Designing an antibody Fv against the ferredoxin CarAc

The target is CarAc, a ferredoxin, or iron-sulfur electron carrier, from Pseudomonadota. The site lies almost entirely on loops and mixes acidic, basic and hydrophobic side chains.

Target sequence: MTIIQRSVWVNLMAERTALCQASSLEVGAMARFEVAGEDPLLLINDGGEFRLIDDDCTHAIASLSEGRLEGGVIFCPLHGGSFDIRTGKARSLPCKQTLRTHKVSVKDGVVYYEG

The binder is an antibody Fv with a heavy chain (HC) and a light chain (LC), each numbered sequentially rather than by an antibody scheme.

Starting design: VH: EVQLVQSGAEVKKPGASVKVSCKASGYKYTQTWFYWVRQAPGQGLEWIGEIFPEDSDTNFNEKFKSRATLTVDTSTSTAYLELSSLRSEDTAVYYCARSNRLAYWGQGTLVTVSS VL: DIQMTQSPSSLSASVGDRVTITCKASQNIDIGLAWFQQKPGKAPKGLIYSVKLLQSGVPSRFSGSGSGTDFTLTISSLQPEDFATYYCQQHYDDESTFGQGTKVEIK

Backbone model:
């Protein structure tokens, strides 16, 4: 009797994307990433912990990678709007809508987007 | 892959209302805008407004604010534009778009207003 | 209300030409500008956002520059598939406006 289970394993191998070496992004630095099938992502080294958020501002057509990062707050390059990098919640007007936050992990010195 | 599929063409008389639907598949985030844009025959693009599915917040072109209603059904990932008190100059192709950078567009819905 | 004025309204060009389209805002919009391409009978396609950032899959011959009120879309070497109408869009605050369009035609 032959048991065939090959197709199930293909689906179990997907879902994470290598972004960069952890050592390539210094504390307090950020970098924009393009991942197939996703909106642009912004990786932040927050005091040695990696945060991953949407790069698109929710208020206007603007990349947050063009803004500035201060003490756990990312400022949109437009109007002084800002977001908490841990929760994605808007911190200052005119930003109101919450950014998406994404799961990230570090394994063997590599930072992964976990889908 | 992301697809936005709009409802079919409509023929209306002046004074009537029309409701156009836009169903997003492959993109189910509630924290990005749906946009509505129209194009009259031989003319350029005209922004109508936008809706944020998570909280149903809206912004409108002042020209349409008194006649346009935007709604969203997050369970089906479907946005709706209803335009009332139609006139001949409302004859146009109506487009929906998604992501905060308008990366994904529907195929357009022709609305013809004639007596 | 922020008005967006494109120049020229149309132009003729040959394959291989460098094409420049400008967009002027009636007031400062900082970097809140995007560019779209539209072919007849088709929906618009996003090219550039935040002045200079390419949308996914957009060829590197497209580039954007500018800030404040004056913005430029450049096609460094025009290809046959680039004959289309191009629109700028501002979305600086809660409202958005498109420029009137620039038609790029075969010479």
């Amino acid at each position: 009797m032959t048991i065939i289970q090959r197709s199930v394993w293909v689906n179990l191998m997907a879902e994470r994307t290598a972004l960069c070496q952890a050592s390539s992004l210094e504390v307090g630095a950020m970098a924009r990433f393009e991942v197939a099938g996703e909106d642009p992502l912004l990786l932040i080294n927050d005091g040695g912990e990696f945060r991953l958020i949407d790069d698109d501002c929710t208020h206007a057509i603007a990349s947050l990678s063009e803004g500035r990062l201060e003490g756990g707050v990312i400022f949109c390059p437009l109007h002084g709007g800002s977001f908490d990098i841990r929760t994605g919640k808007a911190r200052s007007l005119p930003c109101k809508q919450t950014l998406r936050t994404h799961k990230v992990s570090v394994k063997d010195g590599v930072v992964y987007y976990e889908g | 892959e992301v697809q936005l599929v709009q409802s079919g063409a409509e023929v209306k008389k002046p004074g009537a209302s029309v409701k156009v639907s836009c169903k997003a598949s492959g993109y189910k985030y509630t924290q990005t805008w749906f946009y509505w844009v129209r194009q009259a025959p031989g003319q350029g693009l005209e922004w109508i407004g936008e809706i944020f599915p998570e909280d149903s917040d809206t912004n409108f072109n002042e020209k349409f604010k008194s006649r346009a209603t935007l709604t969203v059904d997050t369970s089906t990932s479907t946005a709706y534009l209803e335009l009332s008190s139609l006139r001949s100059e409302d004859t146009a192709v109506y487009y929906c778009a998604r992501s905060n950078r308008l990366a994904y567009w529907g195929q357009g819905t022709l609305v013809t207003v004639s007596s | 209300d922020i008005q967006m004025t494109q120049s020229p309204s149309s132009l003729s060009a040959s394959v291989g030409d460098r094409v420049t389209i400008t967009c002027k805002a009636s007031q400062n919009i900082d970097i809140g500008l995007a560019w779209f391409q539209q072919k007849p009978g088709k929906a618009p396609k996003g090219l550039i956002y935040s002045v200079k950032l390419l949308q996914s899959g957009v060829p590197s011959r497209f580039s954007g520059s500018g800030s404040g009120t004056d913005f430029t879309l450049t096609i460094s070497s025009l290809q046959p598939e680039d004959f289309a109408t191009y629109y700028c869009q501002q979305h600086y605050d809660d409202e958005s406006t498109f420029g009137q369009g620039t038609k790029v035609e075969i010479k």

All structures here are computed, and every outcome comes from comparing predicted interfaces rather than from measurement.

Trial 1. What happens on changing LC tyrosine 49 to phenylalanine? This framework residue hydrogen-bonds to target Arg32 and rests against target Ile61.

Prediction: The modelled interface deteriorates, and the starting design remains the running best. The mutant cannot be placed reliably on the target, so its contacts are unknown. Since only the hydroxyl is removed, the bond to target Arg32 probably matters.

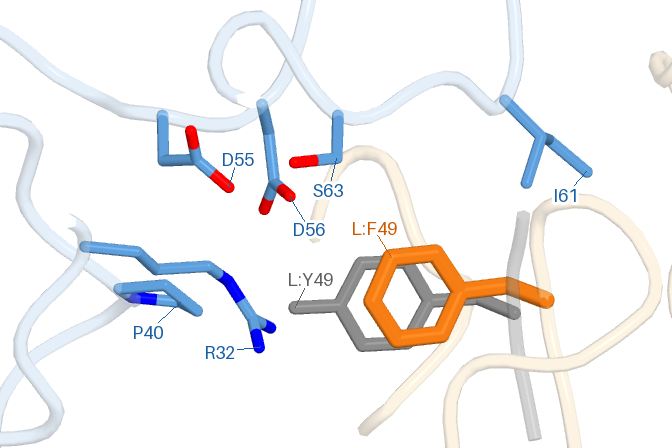
LC tyrosine 49 to phenylalanine, with the old side chain in gray, the new one in orange, and target residues including Arg32 and Ile61 in blue. Each close-up shows one of several predicted models, with close polar atoms joined by dashes; only those that persist from model to model count as bonds in the text.

Trial 2. What follows from changing HC aspartate 57 to lysine? In CDR-H2, the aspartate forms a salt bridge with target Lys96 and a hydrogen bond with target Gln97.

Prediction: The mutation is dropped because the modelled interface deteriorates. No trustworthy arrangement of the complex emerges. A likely cause is that reversing the charge turns attraction to target Lys96 into repulsion.

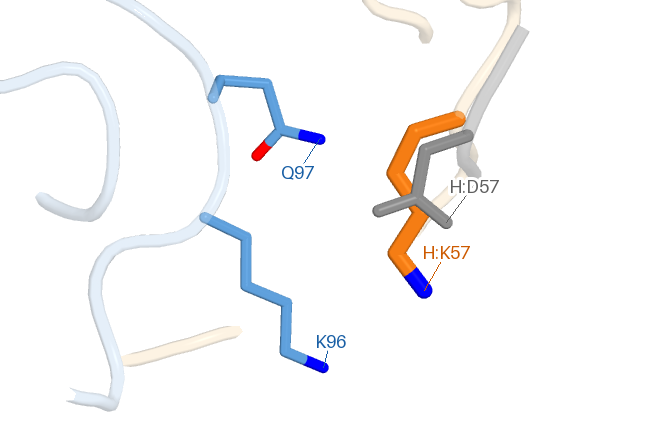
HC aspartate 57 to lysine, beside target Lys96 and Gln97.

Trial 3. How does changing LC glycine 32 to alanine affect the design? This CDR-L1 glycine only grazes target Ile61 and Leu78.

Prediction: The modelled interface improves, and LC Ala32 joins the running best. Alanine brushes the same residues, while LC Asp93 gains a hydrogen bond to target His59. Because alanine allows the backbone less freedom than glycine, it may help by steadying the light-chain loops.

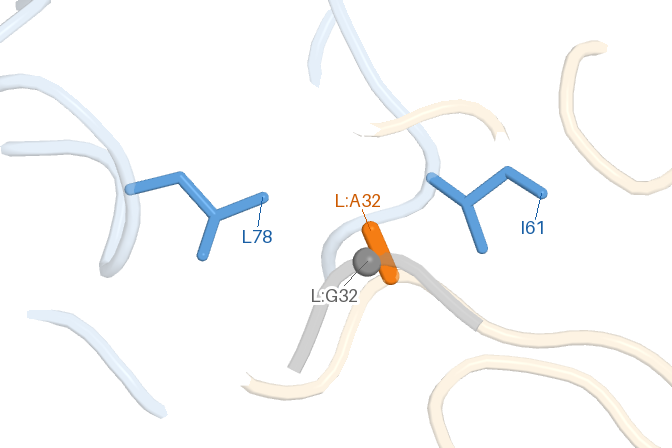
LC glycine 32 to alanine, near target Ile61 and Leu78.

Trial 4. What is the effect of changing HC serine 99 to glutamate? The serine sits in CDR-H3, in faint contact with target Asp39.

Prediction: Here the modelled interface deteriorates sharply, so serine stays. The complex is too uncertain to read contacts from. Plausibly, a longer, negatively charged side chain suits neither the space serine occupies nor the acidic target Asp39 beside it.

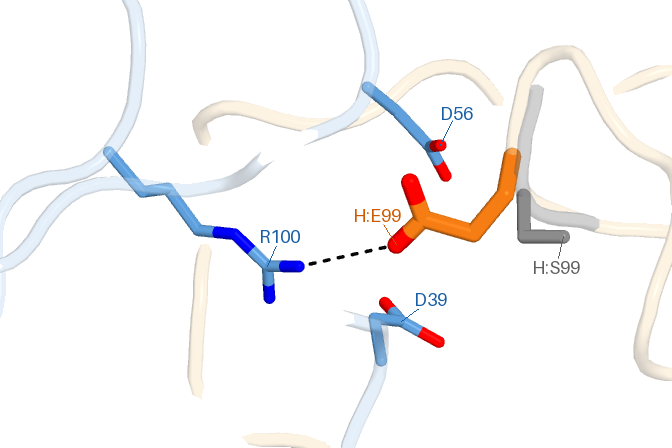
HC serine 99 to glutamate, with target Asp39, Asp56 and Arg100.

Trial 5. What comes of changing HC tryptophan 33 to phenylalanine? This CDR-H1 residue hydrogen-bonds to the backbone of target Thr58 and lies against target Gln97.

Prediction: The modelled interface deteriorates, and tryptophan is kept. Phenylalanine hardly reaches either target residue, and a new hydrogen bond from HC Tyr104 to target Asp39 does not compensate. The smaller ring lacks both the indole NH donor and some packing surface, which probably explains the loss.

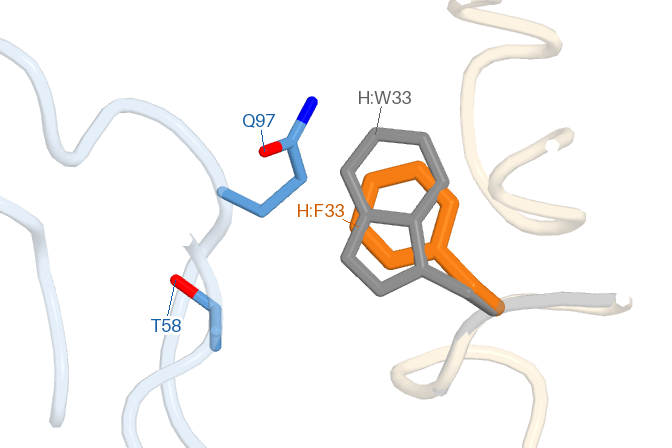
HC tryptophan 33 to phenylalanine, beside target Thr58 and Gln97.

Trial 6. How does the design respond to changing HC asparagine 100 to phenylalanine? In CDR-H3, the asparagine packs against target Asp56 and hydrogen-bonds to the backbone of target Cys57.

Prediction: The modelled interface holds roughly level, and the mutation is not adopted. The ring meets target Asp56 and Thr58 but cannot keep the hydrogen bond. Added packing may just offset the lost polar contact.

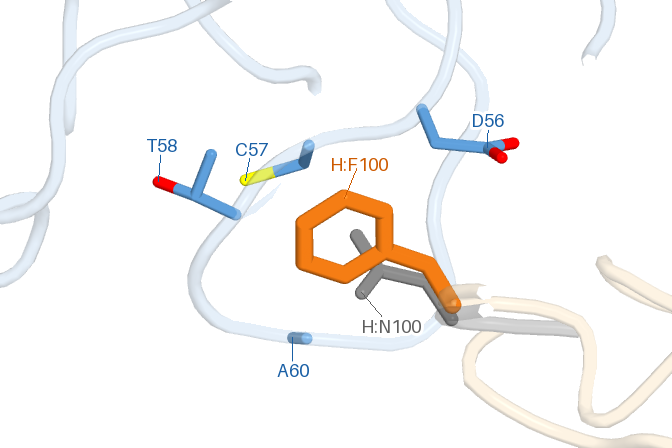
HC asparagine 100 to phenylalanine, with target Asp56, Cys57, Thr58 and Ala60.

Trial 7. What does changing HC tyrosine 27 to phenylalanine do? This CDR-H1 tyrosine both leans on target Asp39 and hydrogen-bonds to it.

Prediction: Tyrosine stays, as the modelled interface deteriorates. Phenylalanine makes no consistent contact with the target. HC Tyr29 gains packing and a hydrogen bond with target His102, but HC Gln31 loses its bond to the backbone of target Thr98. The hydroxyl, a good donor to a carboxylate, seems to hold this part of the loop in position.

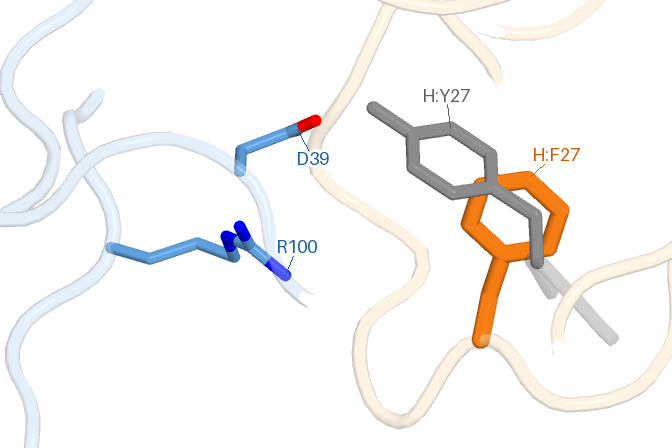
HC tyrosine 27 to phenylalanine, near target Asp39 and Arg100.

Trial 8. What happens on changing LC isoleucine 31 to phenylalanine? In the running best, this CDR-L1 residue skims target Ile61, Glu66, Pro77 and Leu78.

Prediction: The modelled interface is about the same, and the running best stands. Phenylalanine touches target Ile61 and Leu78 only lightly, suggesting that the extra hydrophobic bulk finds no pocket to fill.

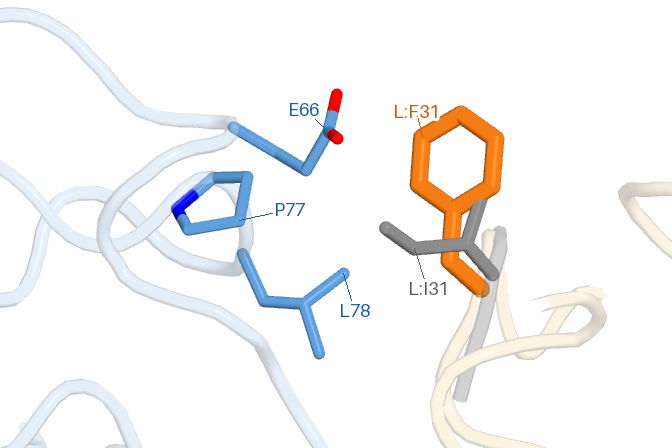
LC isoleucine 31 to phenylalanine, with target Glu66, Pro77 and Leu78.

Trial 9. What follows from changing HC serine 99 to aspartate? This is again the CDR-H3 serine that just reaches target Asp39.

Prediction: The modelled interface deteriorates, and serine is retained. The new carboxylate lies close to target Asp39 and Asp56. Repulsion between like charges is a likely contributor, in keeping with the glutamate result.

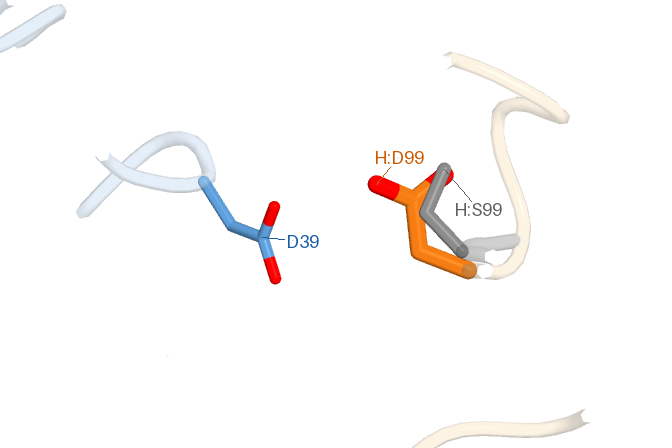
HC serine 99 to aspartate, beside target Asp39.

Trial 10. What is the effect of changing LC isoleucine 31 to threonine? The CDR-L1 isoleucine has only glancing contact with target Ile61, Glu66, Pro77 and Leu78.

Prediction: With threonine the modelled interface improves, and the mutation is carried forward alongside LC Ala32. LC Thr31 grazes target Ile61 and Leu78, and LC Tyr92 stops packing against target Leu78. These contacts do not explain the gain. Perhaps a smaller, more polar residue suits a position where neither isoleucine nor phenylalanine packs firmly.

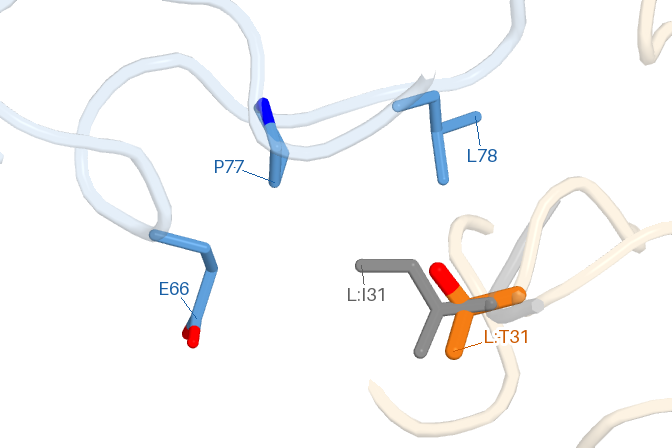
LC isoleucine 31 to threonine, near target Glu66, Pro77 and Leu78.

Trial 11. How does changing HC glutamine 31 to serine affect the design? This CDR-H1 glutamine now hydrogen-bonds to the backbone of target Thr98 and Leu99 and rests on target Arg100.

Prediction: Little changes in how the modelled interface fares, so glutamine remains. Serine keeps the contact with target Arg100 but loses the bonds to the backbone. Those bonds appear to add little, perhaps because water can take their place.

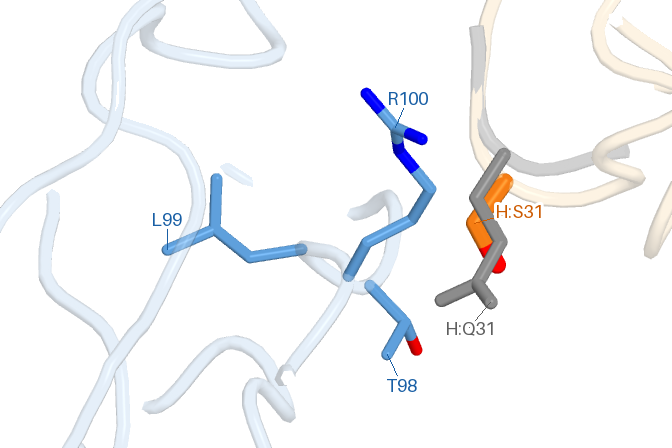
HC glutamine 31 to serine, with target Thr98, Leu99 and Arg100.

Trial 12. What comes of changing LC tyrosine 92 to phenylalanine? In CDR-L3, the tyrosine packs against target His79 and hydrogen-bonds to it through its own backbone.

Prediction: The modelled interface is essentially unchanged, and tyrosine stays. Phenylalanine preserves the packing and the backbone bond. Neither needs a hydroxyl, which is probably why its removal is tolerated.

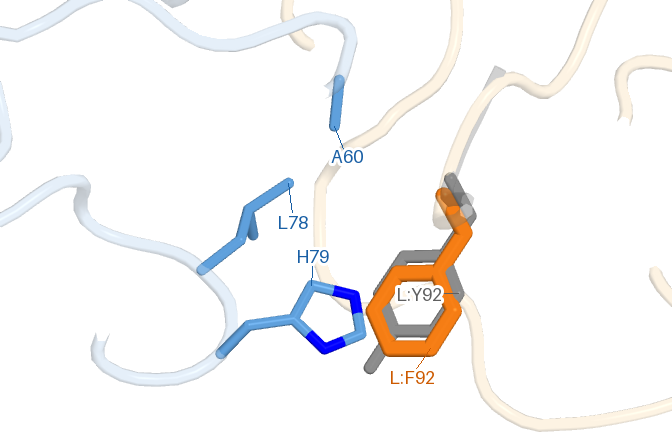
LC tyrosine 92 to phenylalanine, beside target Ala60, Leu78 and His79.

Trial 13. What does changing HC serine 99 to alanine do? The CDR-H3 serine still makes only slight contact with target Asp39.

Prediction: The modelled interface deteriorates, and the mutation is set aside. Alanine has no lasting target contact. HC Tyr104 gains hydrogen bonds to the backbone of target Gly37 and Glu38, but CDR-H1 loosens: HC Tyr27 loses its packing against target Asp39, HC Tyr29 its bond to target Glu38, and HC Gln31 its bond to the backbone of target Thr98. Since alanine is small and neutral, charge and bulk cannot be the whole story here. Serine's small polar side chain may help organize the surrounding loops.

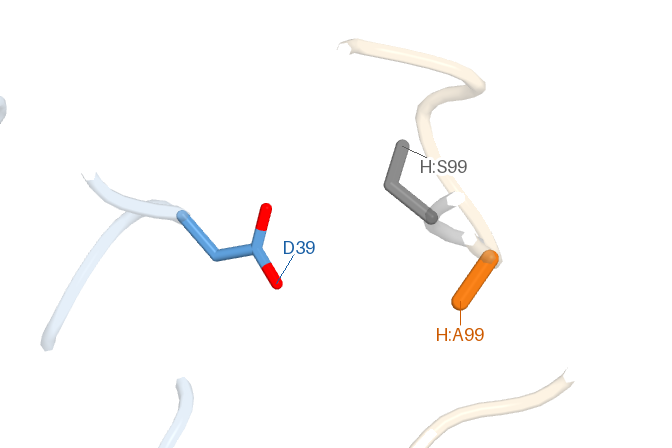
HC serine 99 to alanine, near target Asp39.

Trial 14. What happens on changing HC asparagine 100 to isoleucine? The CDR-H3 asparagine lies against target Asp56 and hydrogen-bonds to the backbone of target Cys57.

Prediction: The modelled interface improves greatly, and HC Ile100 enters the running best. Isoleucine gives up the hydrogen bond but packs against target Asp56, Ala60 and Ile61. Elsewhere, HC Tyr104 gains a hydrogen bond to target Asp39 and the LC Tyr92 side chain gains one to target His79, while HC Gln31 lets go of the backbone of target Thr98 and Leu99. Shape probably matters as well as hydrophobicity, since the branched side chain settles against nonpolar target Ala60 and Ile61 as phenylalanine does not.

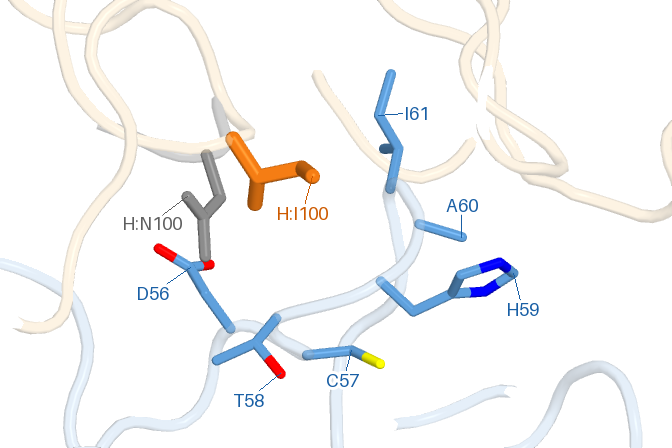
HC asparagine 100 to isoleucine, with the target loop from Asp56 to Ile61.

Trial 15. How does the design respond to changing HC glutamine 31 to threonine? In the running best, this CDR-H1 glutamine simply rests against target Arg100.

Prediction: The modelled interface holds steady, and glutamine is kept. Threonine packs against target Thr98 instead. Together with the serine result, this suggests a tolerant position where no particular contact is decisive.

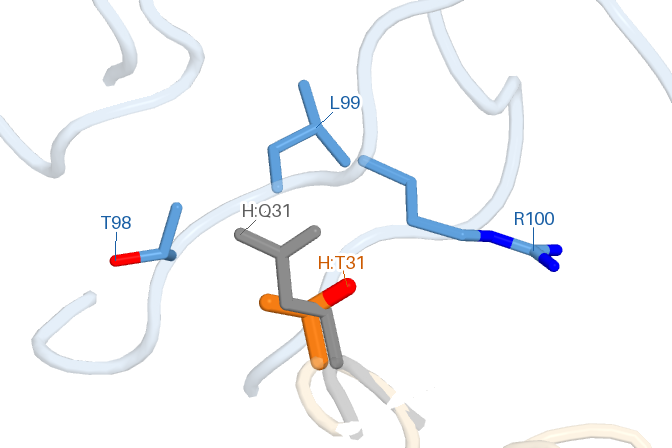
HC glutamine 31 to threonine, beside target Thr98, Leu99 and Arg100.

Trial 16. What follows from changing HC phenylalanine 52 to isoleucine? This CDR-H2 ring lies against target Gln97.

Prediction: The modelled interface deteriorates severely, so phenylalanine stays. Isoleucine still meets target Gln97, but HC Trp33 loses its packing there and HC Asp55 its hydrogen bond, and HC Gln31 comes away from target Arg100. HC Lys28 gains packing and a salt bridge with target Glu38, plus a bond from its backbone to target Arg100, without making up the difference. The flat ring probably supports the neighbouring side chains that surround target Gln97.

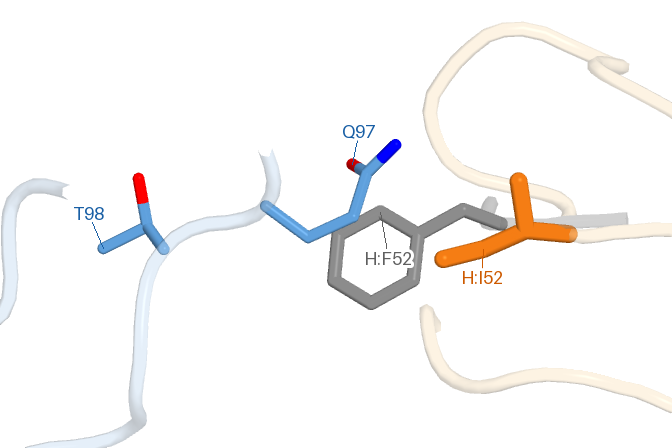
HC phenylalanine 52 to isoleucine, near target Gln97 and Thr98.

The overall best design combines LC glycine 32 to alanine, LC isoleucine 31 to threonine and HC asparagine 100 to isoleucine. Its modelled interface is greatly improved over the start and is predicted with confidence.

Final design: VH: EVQLVQSGAEVKKPGASVKVSCKASGYKYTQTWFYWVRQAPGQGLEWIGEIFPEDSDTNFNEKFKSRATLTVDTSTSTAYLELSSLRSEDTAVYYCARSIRLAYWGQGTLVTVSS VL: DIQMTQSPSSLSASVGDRVTITCKASQNIDTALAWFQQKPGKAPKGLIYSVKLLQSGVPSRFSGSGSGTDFTLTISSLQPEDFATYYCQQHYDDESTFGQGTKVEIK

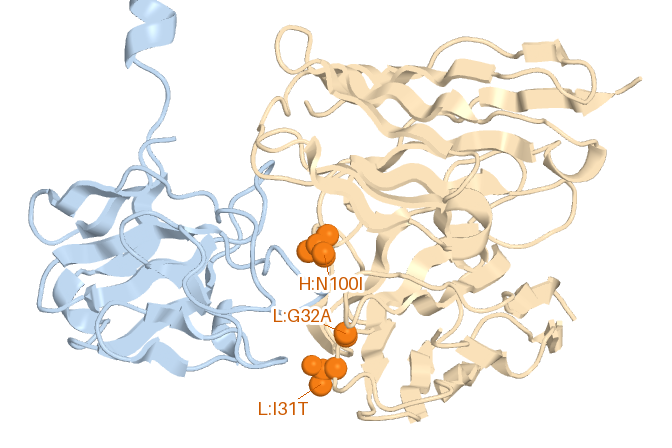
The whole final complex, with the target in pale blue, the binder in pale orange and the side chains that differ from the start as orange spheres.

Against this target, the predictions favor a branched hydrophobic side chain at HC position 100, where isoleucine reaches target Ala60 and Ile61. Around target Lys96 and Gln97, they favor the aromatic rings of HC Trp33 and Phe52 and the negative charge of HC Asp57. They also favor tyrosine hydroxyls at HC position 27, facing target Asp39, and LC position 49, facing target Arg32. Where contact is light, small residues do best among those tried: HC Ser99, LC Thr31 and LC Ala32.

The final model also has HC Arg101 forming salt bridges with target Asp39 and Asp56, LC His91 against target Ile61, and LC Asp93 and Asp94 bonding to target His59, although no trial tests these positions. HC position 31 accepts smaller polar residues. LC position 92 accepts phenylalanine against target His79, at least before HC Ile100 is introduced.

The predictions argue against an acid at HC position 99, where even alanine costs something, and against a positive charge facing target Lys96. They likewise disfavor removing the hydroxyl of HC Tyr27 or LC Tyr49, shrinking HC Trp33, or trading the ring of HC Phe52 for a branched side chain.